# Mutating a nanobody against a Bacillales DNA-binding protein

The target is a DNA-binding protein from Bacillales.

Target sequence: MQRTVITPPEAAEFLGIHKETVYIMCRTNRLPHFRVGKKIYFRVDSLNEWINKQINESVQPINEEEA

Starting nanobody, numbered sequentially along the chain: EVQLVESGGGLVQPGGSLRLSCTASGMTDDVLALGWYRQAPGNQRELAATIVGNGRTIYADSVKGRFTISRDKNTVYLQMNSLKPEDTAVYYCHLLRLDLGARTENYWGQGTQVTVSS

This is the structural model for those sequences.
């Protein structure tokens, strides 16, 4: 069974972080999400893409202070 | 303060095995990823293997089937089998976590040298 849309508690479990952190990230627009009324939802494929982006971006910024 | 302490590097013949370990101190519960990157002379640092917060593993294509990553609390291990000369690199422990403002932070170890010499 495919789960394509999940809730904030489910997103917290999917990412391995606290639920409170998920809400903060949505409030500050740092985690891809969407709203239906006041309720927050997540697409699983968007969360996967977000994780991959974080892992790829980790490679680049550290060395720039050398110059 | 977060500190990452790596160990387990060394010199090994092709086909050999090494096991790297990294202990992260000062960590909180909000870890997005903990794993290993590597940098060979003259190359950019690249992902070797990492475990994301929910336990899912991600490997570079060049190491799939030969390297196995595992995590026990604040310690991550990289079992490297069937080593090749092209695996020669400095291996860096990497922590990706979220701070109190839910901003991503990257932490790196000092690196441990792995040399595969024919």
């Amino acid at each position: 069974m495919q789960r394509t849309v999940i809730t904030p508690p489910e997103a917290a479990e999917f990412l391995g972080i606290h639920k409170e952190t998920v809400y903060i990230m949505c409030r500050t627009n740092r985690l891809p999400h969407f709203r239906v009324g006041k309720k927050i939802y997540f697409r699983v494929d968007s969360l996967n893409e977000w994780i991959n982006k974080q892992i790829n971006e980790s490679v680049q910024p550290i060395n720039e202070e050398e110059a | 303060e977060v500190q990452l302490v790596e160990s387990g590097g060394g010199l090994v013949q092709p086909g050999g095995s090494l096991r790297l370990s990294c202990t992260a101190s000062g960590m909180t519960d909000d870890v997005l990823a903990l794993g290993w990157y590597r940098q060979a002379p003259g190359n950019q640092r690249e992902l070797a293997a990492t475990i994301v917060g929910n336990g899912r593993t991600i490997y570079a294509d060049s190491v799939k089937g030969r390297f196995t990553i595992s995590r026990d609390k604040n310690t991550v291990y990289l079992q490297m089998n069937s080593l090749k000369p092209e695996d020669t690199a400095v291996y860096y422990c990497h922590l990706l976590r979220l701070d109190l403002g839910a901003r991503t932070e990257n932490y790196w170890g000092q690196g441990t040298q792995v040399t595969v010499s024919s």

All structures and binding effects described here are predicted by computation, and none has been measured.

## 1. G101K

The first candidate puts a lysine into CDR3 with G101K, and predicted binding is essentially unchanged. The glycine only grazes target I24 and R30, while the lysine makes a backbone hydrogen bond to R30. That bond does not use the new side chain, which seems to find nothing to do. The starting design remains the parent sequence.

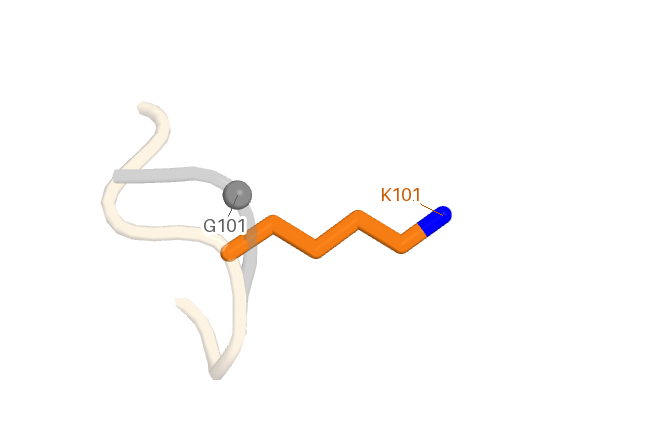
Close-up of G101K, with the old residue in gray and the new in orange; target residues, blue in these views, are too distant to appear here. These views use one predicted model apiece and draw its polar contacts as dashes; the discussion ignores those that don't recur across predictions.

## 2. L32Y

L32Y, in CDR1, sharply reduces predicted binding and is discarded. The leucine rests against target W50, a natural pairing of an aliphatic side chain with an aromatic ring. The tyrosine cannot be placed reliably, so its contacts are unknown. It may be too large or too polar for this spot.

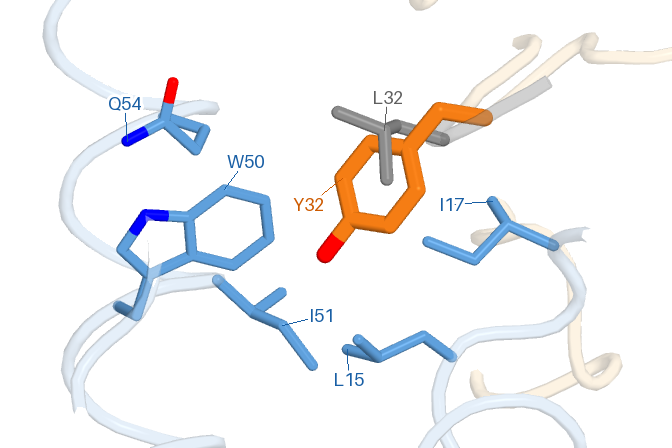
L32Y with target L15, I17, W50, I51 and Q54.

## 3. N106M

With N106M in CDR3, predicted binding stays about level, and the asparagine is retained. It both touches target S58 and hydrogen-bonds to it. Methionine keeps the packing without the bond, while binder L32 picks up a contact with target Q54. The loss and gain may roughly cancel.

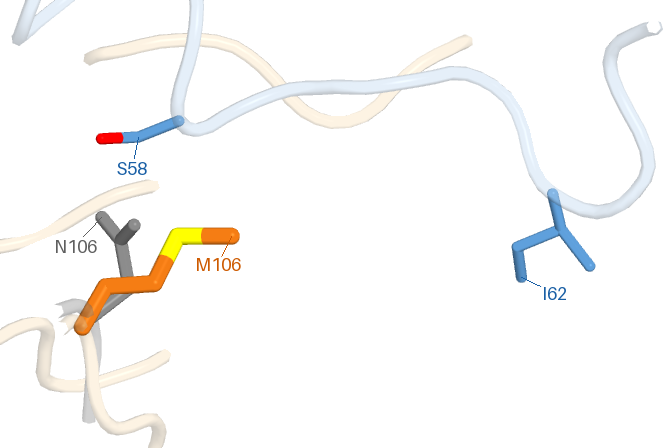
N106M beside target S58 and I62.

## 4. D30E

Lengthening a CDR1 acid with D30E makes no appreciable difference to predicted binding. The aspartate lies against target I17, H18 and T21, with hydrogen bonds to T21 and to both the side chain and backbone of H18. Glutamate preserves the bonds but gives up the packing against T21, and the backbone of binder G101 gains a bond to target R30. The two acids appear to do much the same job, and the parent sequence stands.

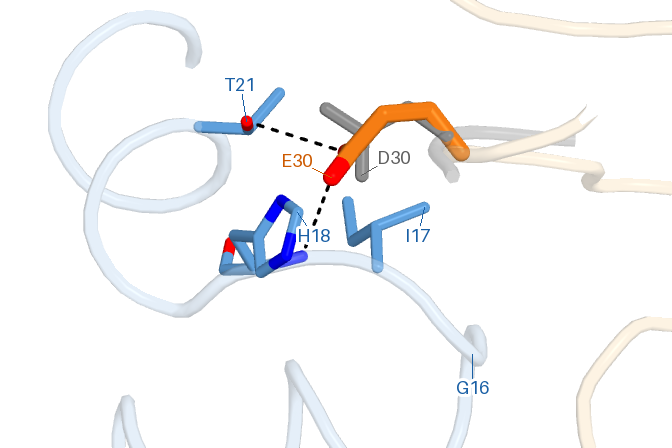
D30E with target G16, I17, H18 and T21.

## 5. G53F

G53F adds an aromatic ring to CDR2, and predicted binding is reduced. Where glycine scarcely reaches target L15 and G16, phenylalanine packs against both, and binder R56 gains a hydrogen bond to target N52. However, the neighboring binder N54 loses its packing against target F14. That loss, or the cost of replacing a flexible glycine, may outweigh the gains. The mutation is dropped.

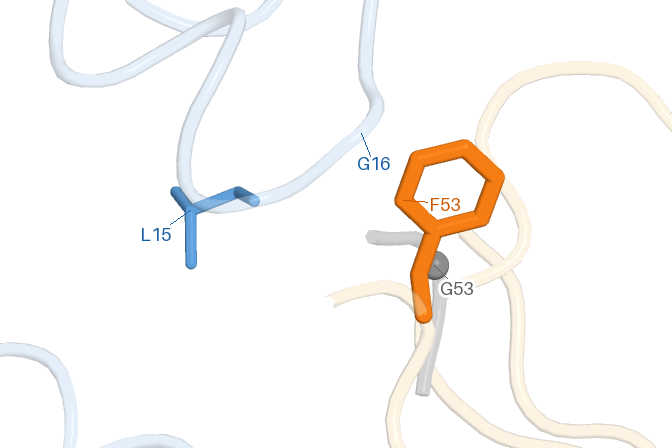
G53F next to target L15 and G16.

## 6. R103M

Predicted binding holds steady with R103M in CDR3, so the parent sequence stays as it is. Arginine and methionine both lie against target R30. Removing one of two adjacent positive charges might be expected to help, but the result suggests that any repulsion here costs little.

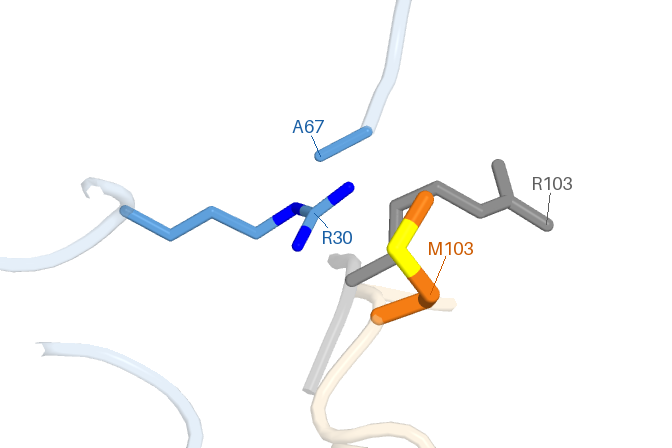
R103M with target R30 and A67.

## 7. D30Q

D30Q replaces the CDR1 acid with a neutral amide, and predicted binding is improved. Glutamine retains the packing against target I17, H18 and T21 and the hydrogen bonds to T21 and the H18 backbone, losing only the bond to the H18 side chain. The contacts alone do not explain the gain. Since the similarly sized glutamate brings no benefit, a plausible reason is that a neutral group is cheaper to bury here. D30Q enters the parent sequence.

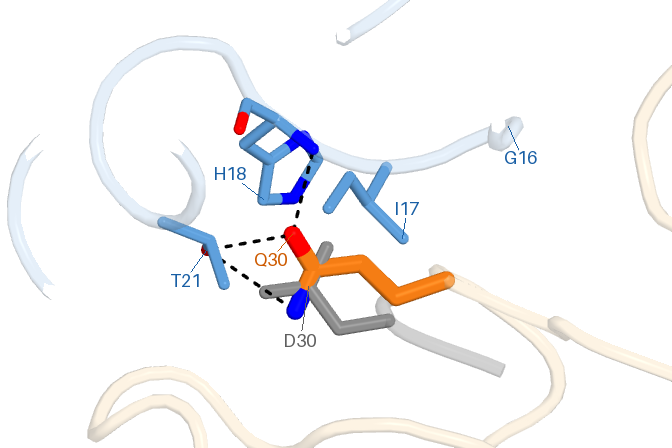
D30Q among target G16, I17, H18 and T21.

## 8. Q30R

Changing the same position to arginine, Q30R, greatly reduces predicted binding. The glutamine's packing and hydrogen bonds give way to glancing contact with target I17 and T21. CDR3 is affected too: binder L98 leaves target T21, binder A102 loses its backbone bond to target R30, and binder R103 presses against that same positively charged target residue. Arginine seems a poor match for this compact polar site, and glutamine stays.

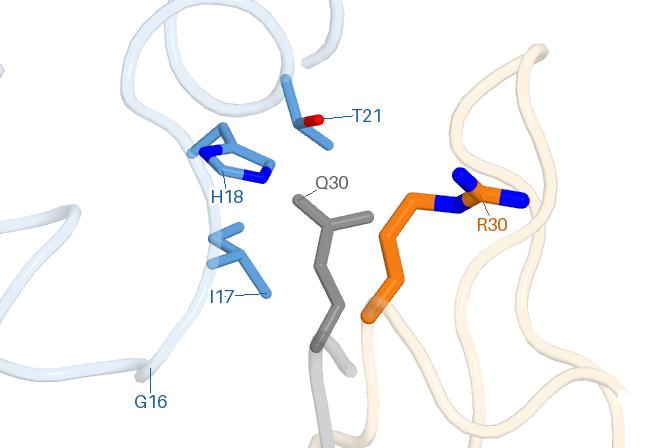
Q30R with target G16, I17, H18 and T21.

## 9. G53M

G53M in CDR2 leaves predicted binding about where it was and is not adopted. In the current parent sequence, glycine brushes target F14 and L15, and methionine merely brushes L15. Binder R56 gains a hydrogen bond to target N52 and binder L96 reaches target I55, but the flexible new side chain apparently finds no firm seat of its own.

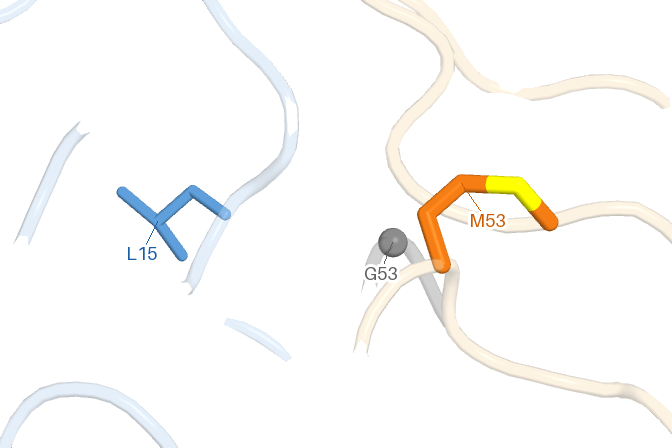
G53M near target L15.

## 10. A102L

Predicted binding falls with A102L in CDR3. The alanine fits against target I24 and M25 while its backbone bonds to target R30. Leucine keeps all of this and also reaches target T21, but binder L98 loses its own contact with T21, and binder T50 comes away from target I55. The extra bulk probably displaces useful neighbors, and the alanine is kept.

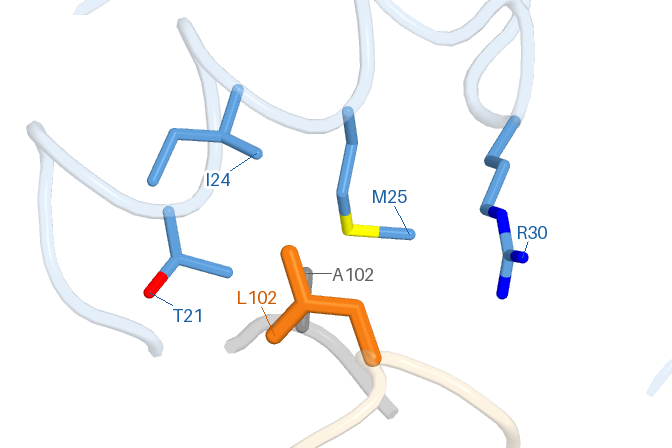
A102L with target T21, I24, M25 and R30.

## 11. G53W

G53W brings a tryptophan into CDR2 and improves predicted binding. In place of glycine's faint contacts, the indole packs against target L15 and G16. Binder R56 bonds to target N52 and binder L96 meets target I55, although binder L98 slips off target T21.

Methionine produces the same two distant gains without benefit, and phenylalanine covers the same two target residues yet does worse than glycine. The advantage therefore seems specific to tryptophan, perhaps its broader ring or its ability to donate a hydrogen bond. G53W joins D30Q in the parent sequence.

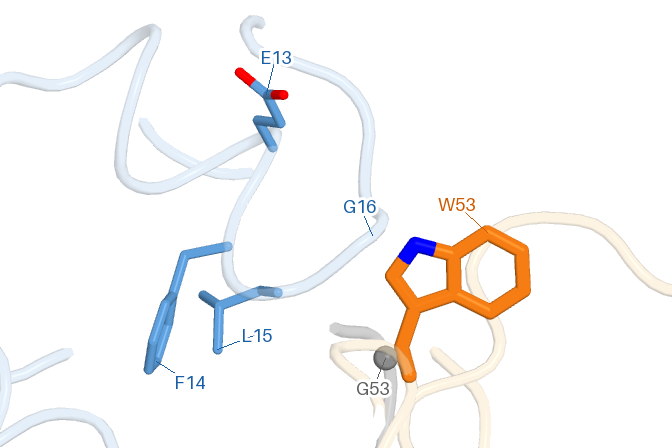
G53W alongside target E13, F14, L15 and G16.

## 12. V52I

The conservative CDR2 mutation V52I reduces predicted binding and is set aside. Both side chains sit against target I51, but with isoleucine, binder L96 no longer packs against target I55. Valine may already fill the available space, so that even one more carbon disturbs the fit along this target helix.

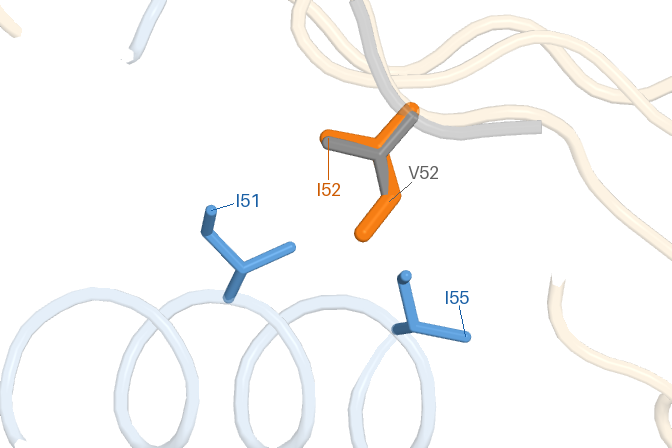
V52I with target I51 and I55.

## 13. A33L

The candidate carrying A33L in CDR1 has reduced predicted binding. Leucine touches target I55 just as alanine does, but the surroundings rearrange. Binder L32 and I58 gain packing against target L15 and I55, respectively, and binder N54 bonds to the backbone of target F14. Meanwhile, binder D29 loses its bond to target H18, and binder W53 lifts off target L15 and G16. The larger side chain may act as a wedge, and the alanine remains.

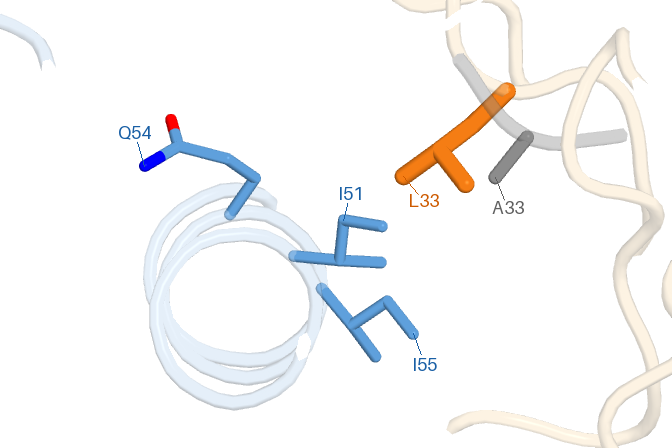
A33L beside target I51, Q54 and I55.

## 14. D99Q

D99Q, an acid-to-amide change in CDR3, causes a large reduction in predicted binding and is rejected. Neither side chain does more than skim target T21, so direct contact does not account for it. Farther along the loop, binder G101 and A102 both lose their backbone bonds to target R30, and A102 also leaves target I24. This suggests that the aspartate helps hold CDR3 in a shape that fits the target.

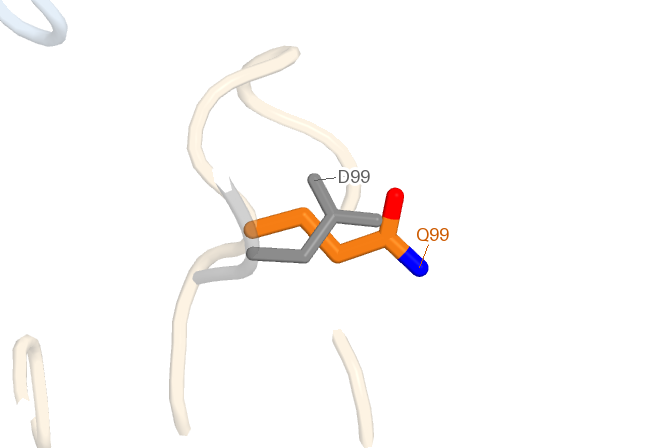
D99Q, with no target residue near enough to be drawn.

## 15. R103E

Reversing a CDR3 charge with R103E leaves predicted binding effectively unchanged. The arginine now has only marginal contact with target R30, whereas glutamate forms a salt bridge with it. Such pairs often yield little when water competes for both charges, which may be the case here and would agree with the indifference to methionine. The mutation is not carried forward.

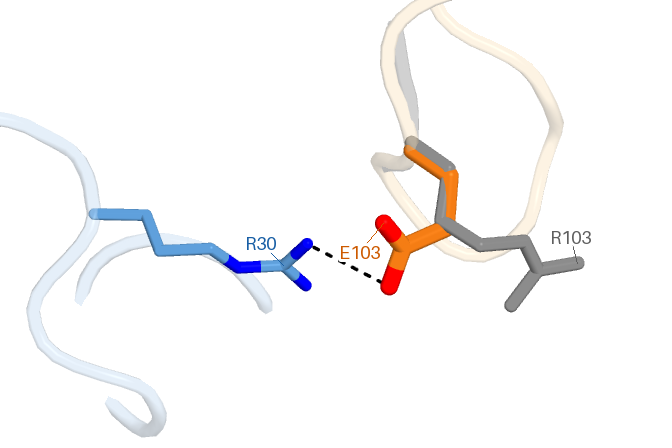
R103E and target R30.

## 16. N54L

N54L in CDR2 has little effect on predicted binding. With tryptophan next door, the asparagine only lightly touches target F14 and N48. Leucine packs against F14, and binder L98 regains target T21. These added contacts bring no net benefit, possibly because a bulky hydrophobic residue carries its own cost in this loop. The parent sequence is unaltered.

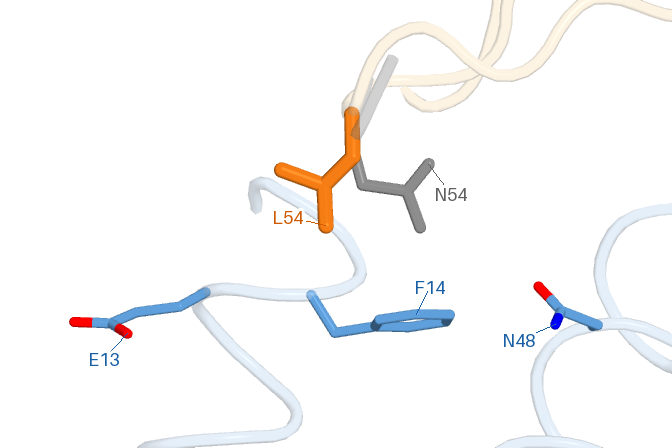
N54L with target E13, F14 and N48.

## 17. N54S

With serine at that position, N54S, predicted binding improves. Serine also turns the asparagine's light touch into packing against target F14, and binder L98 again returns to target T21. Leucine makes the same gains, so these contacts cannot be the whole explanation. A small polar residue may achieve them with less strain or better solvation. N54S is added to the parent sequence.

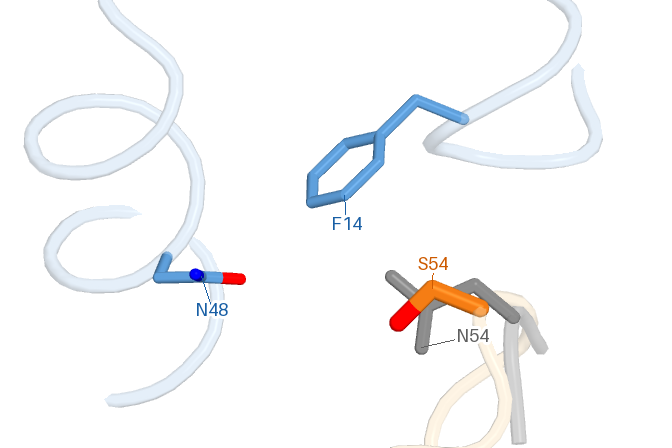
N54S beside target F14 and N48.

## 18. V52I

Tried again with S54 in place, V52I once more reduces predicted binding. The contact with target I51 persists, and binder L96 again loses target I55. This time binder R56 also loses its bond to the backbone of target N48, while binder H94 gains packing and a hydrogen bond with target S58. The repeated result supports a tight size limit at this CDR2 position, and valine stays.

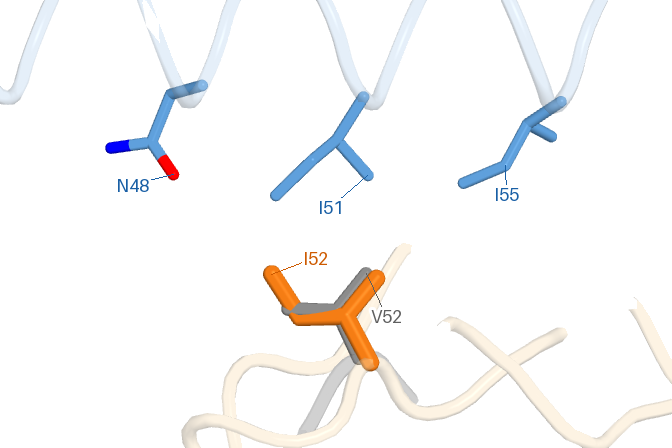
V52I with target N48, I51 and I55.

## 19. G101R

Predicted binding is much the same after G101R in CDR3, and the glycine is retained. Either residue hydrogen-bonds to target R30 through its backbone. As with lysine, the long basic side chain appears to be tolerated without contributing anything.

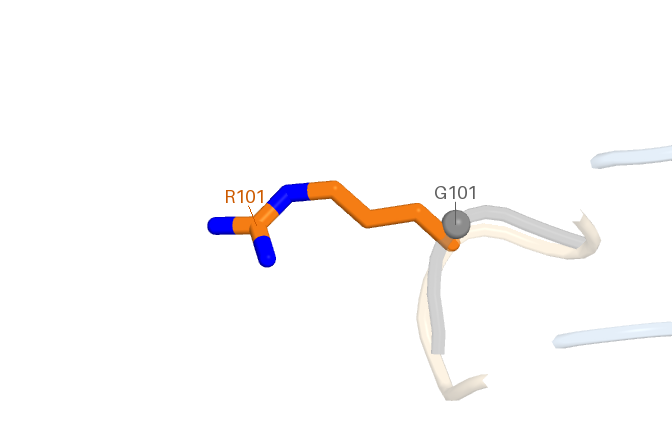
G101R, with no target residue close enough to show.

## The final design and what the target wants

The best design carries D30Q, G53W and N54S. Its predicted binding is greatly improved over the starting nanobody, and its interface is modelled with confidence.

Final sequence: EVQLVESGGGLVQPGGSLRLSCTASGMTDQVLALGWYRQAPGNQRELAATIVWSGRTIYADSVKGRFTISRDKNTVYLQMNSLKPEDTAVYYCHLLRLDLGARTENYWGQGTQVTVSS

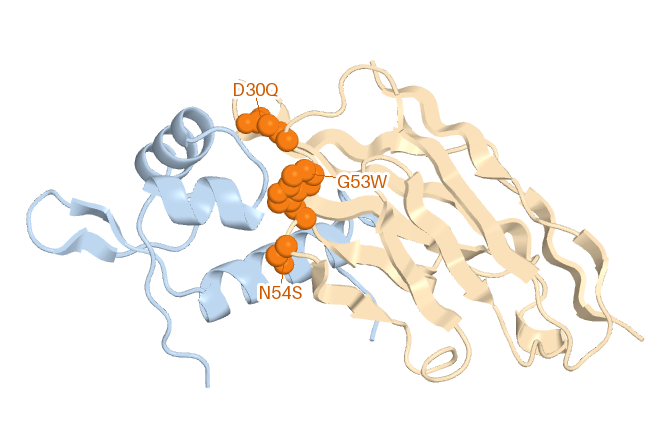
The whole final complex, with the target in pale blue, the binder in pale orange and the side chains changed by D30Q, G53W and N54S as orange spheres.

Around the target stretch from E13 to T21, the predictions favor a specific mix of polar and aromatic side chains. Binder position 30 does best with neutral glutamine, which bonds to target T21 and the H18 backbone, while binder D29 also bonds to H18. Acids at position 30 do less well, and arginine does far worse. At binder position 53, tryptophan covers target L15 and G16 and, in the final model, bonds to the backbone of target E13, something a phenylalanine ring cannot do. Beside it, a small serine at position 54 suits target F14.

Along the target helix from N48 to V59, the predictions favor keeping the close hydrophobic fit. Binder L32 meets target W50, binder V52 meets target I51, and binder A33, L47, T50 and L96 gather around target I55, with binder Y37, R56 and N106 supplying hydrogen bonds. On the helix bearing target T21, I24 and M25, binder L98 and A102 provide the packing. Extra bulk is best avoided at binder positions 32, 33, 52 and 102, where every enlargement tried reduces predicted binding.

At target R30, the predictions favor preserving the backbone bonds from binder G101 and A102, along with the D99 that appears to position them. Changing the charge at binder positions 101 or 103 offers no predicted advantage, even when it creates a salt bridge.